# Antibody Fv mutations against an Aspergillus AA1-like domain-containing protein

Target, an AA1-like domain-containing protein from Aspergillus: MQLTTTLFGLALSTLSLTSASPISYPSRRDSAALTWHVSNFTTGCSPGGCIYNFNILGVATKNTPGFNTTCSGTTTDSSSDDLVSCQNPLIKSRVKAEPYPLWNVRAEHEWILPGDAEFFAFGETNVTSSTPRFTIPVTEEYGVA

Starting Fv, numbered sequentially along each chain: VH: QVQLQESGPGLVKPSETLSLTCTVSGFTVSFQRWHWVRQAPGKGLEWLGVIRRGNYTDYNTPFTSRLTISVDTSKNQFSLKLSSVTAADTAVYYCARTHHGYFDHWGQGTLVTVSS VL: EIVLTQSPDFQSVTPKEKVTITCRASQSVDFLLHWYQQKPDQSPKLLIKHASHLQSGIPSRFSGSGSGTDFTLTINSLEAEDAATYYCQQSISFPVTFGQGTKLEIK

A model of the two together, with the target as the first chain:
């Protein structure tokens, strides 16, 4: 596997799926999937647009801090990659409309390890409004200076 | 929308301290990565340093002894101090923000001339 | 420190032609390579992020490619307004570094 910008992530962690990201970064394919746990996923729609709410939990690993936060916002059309901060600003999310009845849920986790590198992890999955609990596989990870 | 504006004296005497402020609007200064980049007349871009959450800083190697970058959250500003300046420090100074490693917002730049 | 070497340093080009600018890194930067345009007396403007992703609002005649150490910015039908200096920048490690610049002029 090609060396990426982070030695701190222990490249042996499995963080990749080939299928889903509108922003495709070179993947690091690891066998053990990191996943995030969503609960209380809801959407509400009006003629002016749709809003979303959910809770998201990431269980800490050796190299990745945990988090537990609430995310909300307005849904987007396709082609937007803008993510918005959750209550914990290290977590960002967006919910994008897909062909009915699907929502594409994408989240980002940012963290900083000692030694100044900033790390980003991304996960994405499709769900319906009738799926209040689900998991998000983490498929993309990289670090920047 | 995010806007950055540099301010400070355009003329600084040799051996004195160059002091600039970047005023940020559209974002809270505490949550982003704020940089100073300069460009000597007719030359390329030179990265000076960054300040980010927790007031962590990283400075380009030639400037580690002379450069201080700081944040004033009450004014939503961040600043640059470069001590012991010489004519070689004459440049346009930009404040800028990075997002995922790239500079997505830049100030308009301010020319600082170091001259006796 | 990662040195970014651009080629060419300058080029005089005819409108409508294809222009290619390269950036070579002294060690791998993976996909963490970005391109900027700077017109005289203006701030740099982001064109391409993460090697190949076009920034919102940038004309589609601009494209980027490459990974690792070798990167290319392409302008597929030069317009007069594209006369500017172009810079690459890496974000894999501190210090942040820029290429020396490539100046494009209209013939």
């Amino acid at each position: 596997m090609q060396l990426t910008t982070t030695l701190f992530g222990l490249a042996l962690s499995t963080l990749s799926l080939t299928s889903a990201s509108p922003i495709s970064y070179p993947s690091r394919r690891d066998s053990a999937a990191l996943t995030w746990h969503v609960s209380n996923f809801t959407t509400g729609c009006s003629p002016g647009g749709c809003i979303y709410n959910f809770n998201i939990l990431g269980v800490a690993t050796k190299n990745t801090p945990g988090f537990n936060t609430t995310c909300s916002g307005t849904t987007t059309d396709s082609s937007s990659d803008d993510l918005v901060s959750c209550q914990n600003p290290l977590i960002k999310s967006r919910v994008k409309a897909e062909p009915y009845p699907l929502w594409n849920v994408r989240a980002e986790h940012e963290w900083i390890l000692p030694g100044d590198a900033e790390f980003f992890a991304f996960g994405e999955t499709n769900v319906t409004s009738s799926t209040p609990r689900f998991t998000i596989p983490v498929t993309e990870e990289y670090g920047v200076a | 929308q995010v806007q950055l504006q540099e301010s400070g004296p355009g003329l600084v005497k040799p051996s004195e301290t160059l002091s600039l402020t970047c005023t940020v609007s559209g974002f809270t200064v505490s949550f982003q990565r704020w940089h100073w980049v300069r460009q000597a007349p007719g030359k390329g871009l030179e990265w000076l340093g960054v300040i980010r959450r927790g007031n962590y800083t990283d400075y380009n190697t030639p400037f580690t002894s002379r450069l201080t970058i700081s944040v004033d959250t009450s004014k939503n500003q961040f600043s640059l101090k470069l001590s012991s300046v010489t004519a070689a420090d004459t440049a346009v100074y930009y404040c800028a923000r990075t997002h995922h490693g790239y500079f997505d917002h830049w100030g308009q730049g301010t020319l600082v001339t170091v001259s006796s | 420190e990662i040195v970014l070497t651009q080629s060419p340093d300058f080029q005089s080009v005819t409108p409508k032609e294809k222009v290619t600018i390269t950036c070579r890194a002294s060690q791998s930067v993976d996909f963490l390579l970005h391109w900027y345009q700077q017109k005289p007396d203006q701030s740099p403007k982001l064109l391409i992020k993460h090697a190949s992703h076009l920034q919102s609002g940038i004309p589609s005649r601009f494209s980027g490619s490459g990974s690792g150490t070798d990167f290319t910015l392409t302008i597929n039908s030069l317009e007069a307004e594209d006369a500017a200096t172009y810079y690459c920048q890496q974000s894999i490690s501190f210090p942040v570094t820029f290429g020396q610049g490539t100046k494009l002029e209209i013939k």

All structures and binding outcomes here were predicted by computation, and none was measured.

## Heavy F31E

The Fv was modified through heavy F31E, and its predicted affinity held steady. In CDR-H1, the phenylalanine had rested against target P89. The glutamate found no lasting partner and the pose shifted, suggesting that this hydrophobic contact was dispensable. The starting design remained the reference, the best design so far.

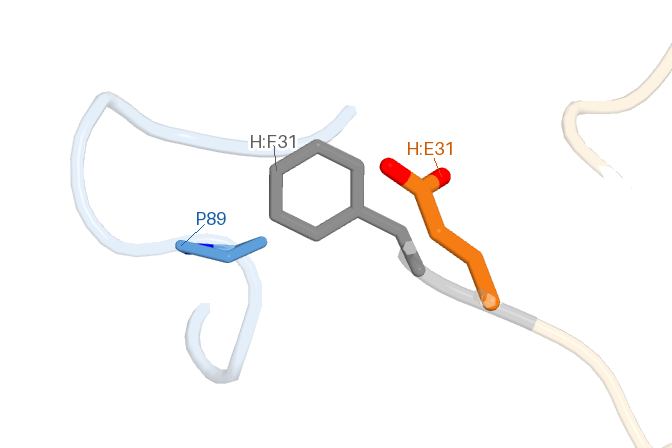
Heavy F31E beside target P89, with the old side chain in gray, the new one in orange and the target in blue. Throughout, dashed lines are the polar contacts of just the one model drawn; the text goes by what most predictions agree on, which may be fewer bonds.

## Light D30T and H50Y

With light D30T and H50Y, predicted affinity decreased relative to the reference. Light D30 in CDR-L1 had touched target T4 and hydrogen-bonded to the T5 backbone. Light H50 in CDR-L2 had lain against target Y25 and Y142, hydrogen-bonding to the former. The candidate could not be placed reliably on the target, so neither mutation could be singled out, and both were dropped.

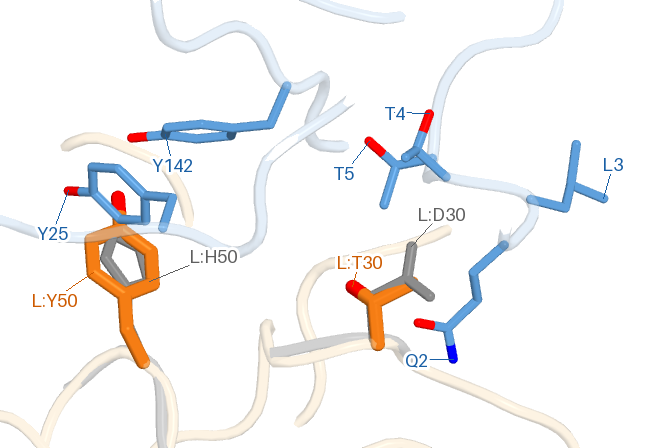
Light D30T and H50Y laid onto the reference pose, near target T4, T5, Y25 and Y142.

## Heavy F31E and R33T

The thing to know about heavy F31E with R33T is that the pair strengthened the predicted interaction. In CDR-H1, threonine replaced the arginine's salt bridge to target E118 with a hydrogen bond, while heavy E31 again gave up target P89. The pose shifted, and heavy R53 gained a salt bridge to target E110.

Since F31E alone had been neutral, R33T probably drove the gain, perhaps because a shorter side chain let the neighbouring loop settle differently. This candidate became the reference, carrying both mutations forward.

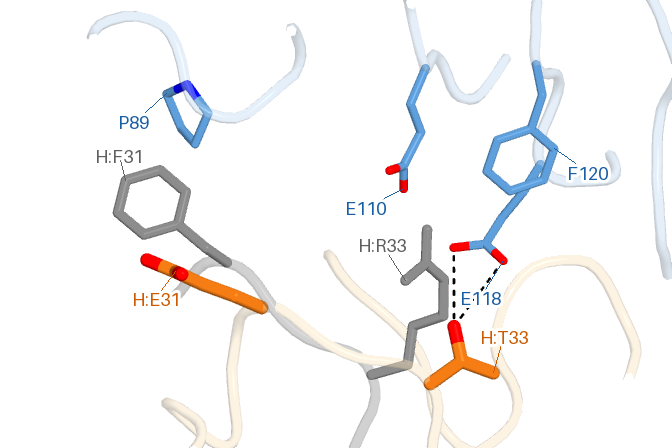
Heavy F31E and R33T with target P89, E110, E118 and F120.

## Heavy H100L and light S91L

Modelled with the target, the candidate bearing heavy H100L and light S91L appeared a far weaker binder. Heavy H100 in CDR-H3 had hydrogen-bonded to target E108 and Y142 while nestling against F120 and F122. Light S91 in CDR-L3 had shared a backbone-to-backbone hydrogen bond with target A145. No dependable pose emerged. Leucine cannot make the histidine's polar contacts, but either mutation could have contributed, and neither was kept.

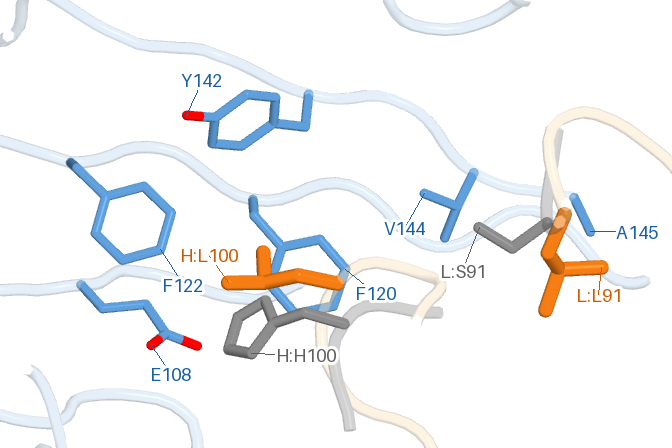
Heavy H100L and light S91L with target E108, F120, F122, Y142 and A145.

## Heavy H100M

When heavy H100M was made alone, predicted recognition deteriorated sharply, leaving no trustworthy pose. Methionine could in principle cover target F120 and F122, but it lacks the ring nitrogens for hydrogen bonding to E108 and Y142. This patch of the target's strands therefore seemed to need more than a hydrophobic side chain. The histidine stayed.

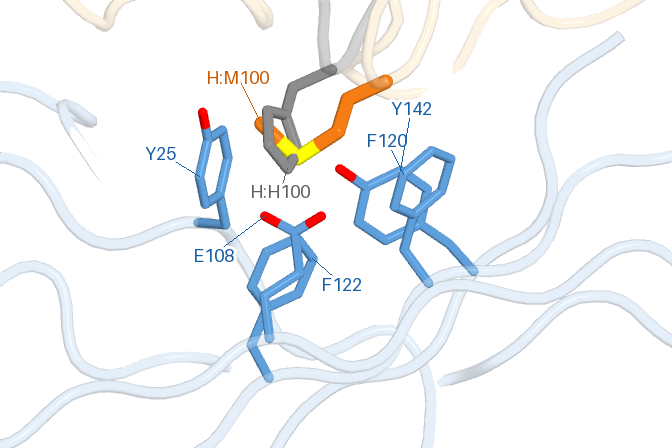
Heavy H100M among target Y25, E108, F120, F122 and Y142.

## Heavy T33Y, light L32M and light I92R

The Fv was altered through heavy T33Y with light L32M and I92R, and its predicted affinity fell steeply. Heavy T33 had hydrogen-bonded to target E118, light L32 had sat against target Y142 and V144, and light I92 had only grazed target A145. A bulky tyrosine might have undone the benefit of threonine, but without a reliable pose the cause remained open. The reference was unchanged.

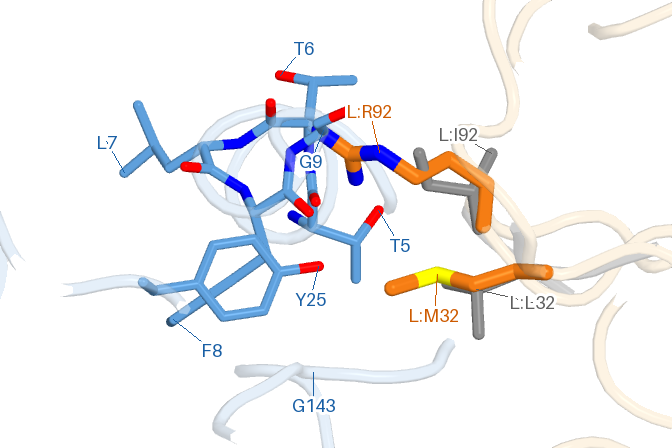
Light I92R and L32M laid onto the reference pose, near target T5 to G9, Y25 and G143.

## Heavy R52L and light S52M

With heavy R52L and light S52M, predicted affinity dropped far below the reference, and no convincing complex formed. Heavy R52 in CDR-H2 had hydrogen-bonded to the backbone of target D116 and leaned on E118, whereas light S52 had no persistent contact. Losing a positively charged donor beside these acidic residues was the likelier cause, although it was not tested alone. Both mutations were discarded.

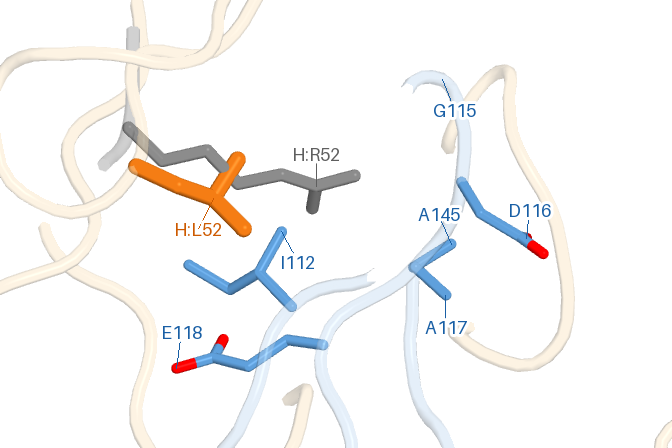
Heavy R52L with target I112, D116, E118 and A145.

## Heavy D58N

The main point about heavy D58N is that it greatly strengthened the predicted interaction. This CDR-H2 aspartate had no stable contact in the reference, and in the starting design it had sat near the like-charged target D116. The asparagine hydrogen-bonded to D116 in a shifted pose. A neutral amide of similar size plausibly relieved repulsion while supplying a donor. This candidate became the reference.

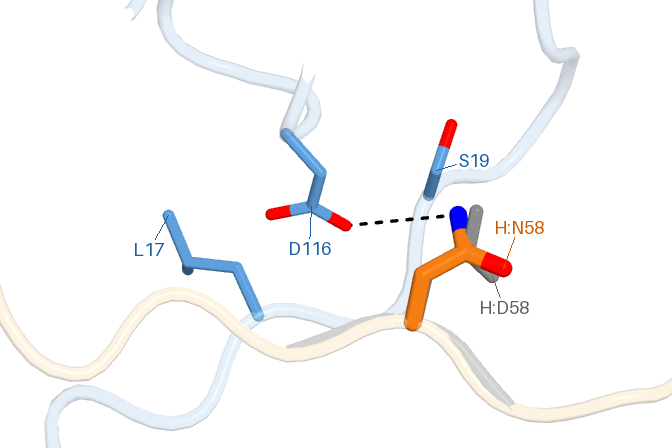
Heavy D58N with target L17, S19 and D116, the previous Fv laid onto the new pose.

## Heavy Y56H and light S91V

In the modelled complex, the candidate with heavy Y56H and light S91V looked a much weaker binder. Heavy Y56 in CDR-H2 had pressed against target I112, a contact that histidine lost, and the pose moved. Light V91 preserved the backbone hydrogen bond to target A145. Lost packing offered one explanation, but the branched valine could also have fitted poorly. Neither mutation was retained.

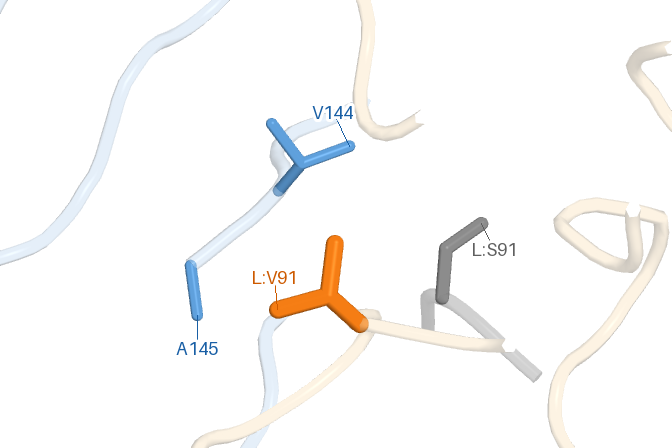
Light S91V beside target V144 and A145.

## Light H53K

When light H53K was made, predicted recognition continued essentially unaltered. Neither histidine nor lysine at this CDR-L2 position engaged the target consistently. The pose shifted and heavy H100 gained packing against target E108, without evident benefit. The reference stood.

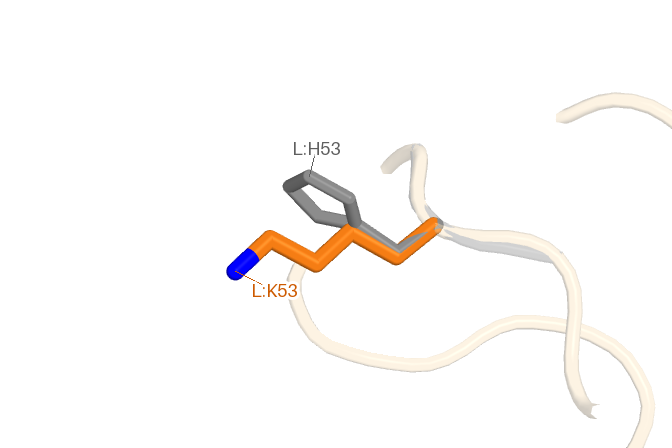
Light H53K, with the previous Fv laid onto the new pose and no target residue near enough to draw.

## Heavy T33H

The Fv was changed through heavy T33H, and its predicted affinity fell. Histidine kept the hydrogen bond to target E118 and added packing against it. However, the pose shifted, heavy R52 lost its packing against target I112 and E118, and heavy Y56 also parted from I112. The larger ring seemed to gain local contact at the expense of CDR-H2, so threonine stayed.

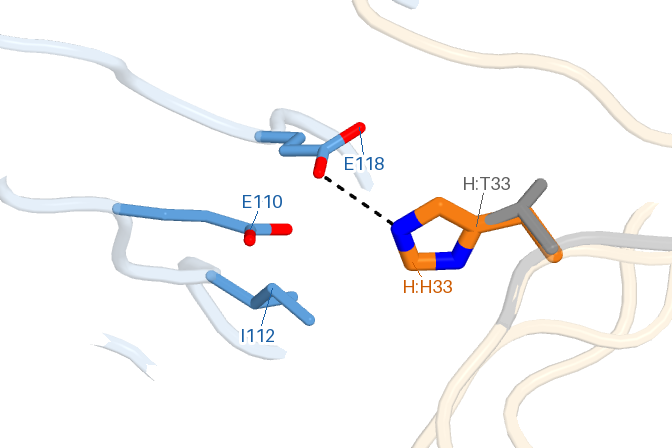
Heavy T33H with target E110, I112 and E118, the previous Fv laid onto the new pose.

## Heavy H99K, light D30S and light H53K

With heavy H99K plus light D30S and H53K, predicted affinity increased relative to the reference. Heavy H99 in CDR-H3 had merely brushed target K92, whereas the lysine formed a salt bridge with target D82. Light K53 bridged to target D81, where histidine had lacked a partner. Light position 30 skimmed target S27 before and after, and heavy H100 lost its hydrogen bond to target Y142.

Charge pairing with the acidic loop probably explained the gain. No single mutation could be credited, however, and light H53K alone had been neutral. All three entered the new reference.

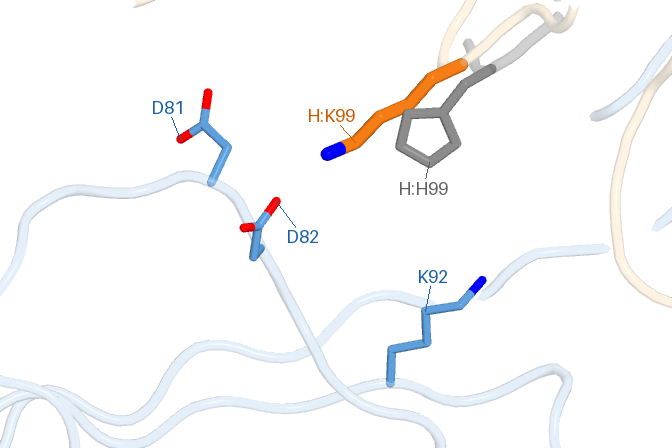
Heavy H99K with target D81, D82 and K92.

## Light S93N

The thing to note about light S93N is that it left the predicted interaction about the same. The CDR-L3 serine had rested on target S24, while asparagine made only glancing contact with target A145. The S24 contact thus appeared to matter little, and the mutation was not adopted.

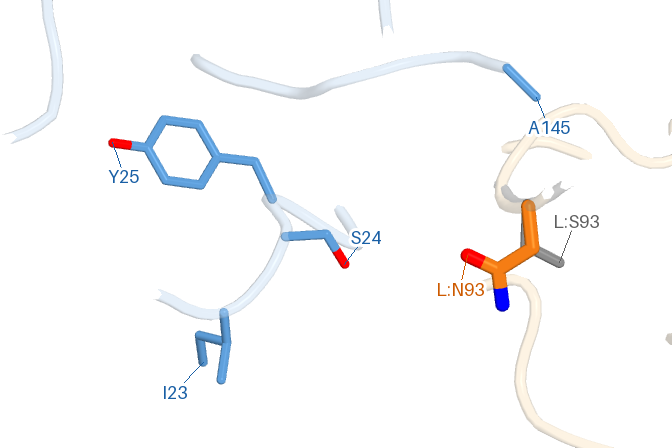
Light S93N with target I23, S24, Y25 and A145.

## Heavy Y56F, light F31M and light F94M

As modelled, the candidate with heavy Y56F and light F31M and F94M seemed a weaker binder. Heavy F56 preserved the tyrosine's packing against target I112 and P114. Light M31 lost the phenylalanine's contacts with target R29 and Y142, and light M94 held target A145 but lost D116. Heavy N58 gained a hydrogen bond to the target G115 backbone. The lost contacts pointed to the light-chain rings, whose flat faces flexible methionines may have replaced poorly. The reference was kept.

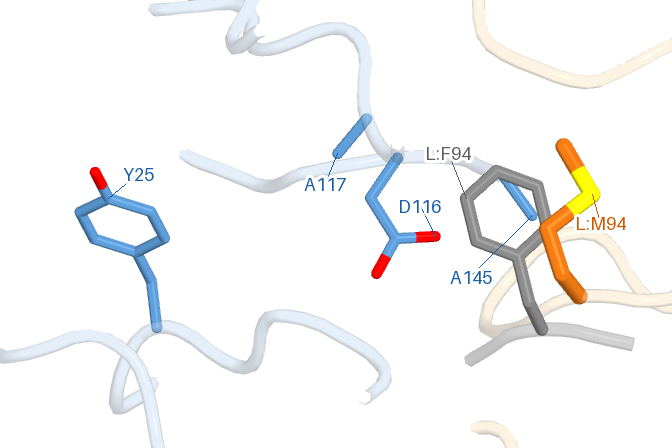
Light F94M with target Y25, D116, A117 and A145.

## Heavy F31E, R33T, D58N and H99K with light D30S and H53K

The best design carried these mutations and was predicted to bind far better than the start, with a confidently modelled interface.

Its sequence: VH: QVQLQESGPGLVKPSETLSLTCTVSGFTVSEQTWHWVRQAPGKGLEWLGVIRRGNYTNYNTPFTSRLTISVDTSKNQFSLKLSSVTAADTAVYYCARTKHGYFDHWGQGTLVTVSS VL: EIVLTQSPDFQSVTPKEKVTITCRASQSVSFLLHWYQQKPDQSPKLLIKHASKLQSGIPSRFSGSGSGTDFTLTINSLEAEDAATYYCQQSISFPVTFGQGTKLEIK

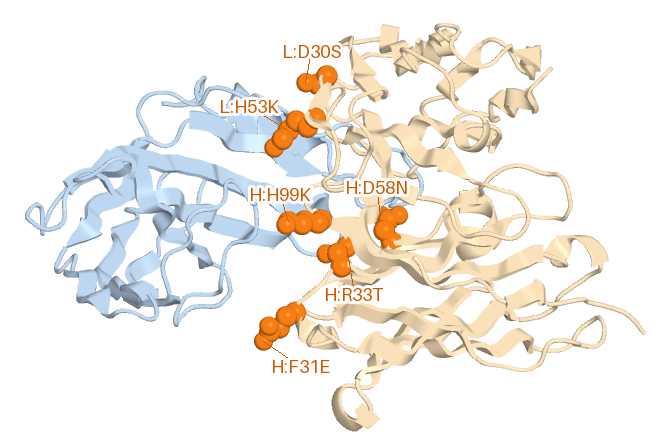
The whole final complex, with the target in pale blue, the Fv in pale orange and side chains that differ from the start as orange spheres.

On the target's strands, the predictions favored a small hydrogen-bonding residue at heavy 33 facing target E118, and histidine at heavy 100 against target E108, F120 and F122. Heavy R52 and R53 paired with target E118 and E110 respectively, while an aromatic ring at heavy 56 covered target I112 and P114.

Near the target's aspartates, they favored neutral or positive side chains. Heavy K99 met target D82, and light K53 and framework K49 met target D81. Asparagine was preferred to aspartate at heavy 58, although its hydrogen bond to target D116 did not persist in the final model.

Around the target's C-terminal stretch, Y142 to A145, the favored design retained packing from light F31, L32, H50 and F94, plus the backbone hydrogen bond from light S91.

The predictions argued most directly against bulk at heavy 33, negative charge at heavy 58 and a purely hydrophobic residue at heavy 100. On the less certain evidence of combined mutations, they also discouraged removing the charge at heavy 52, putting histidine at heavy 56, enlarging light S91 or replacing those light-chain packing residues.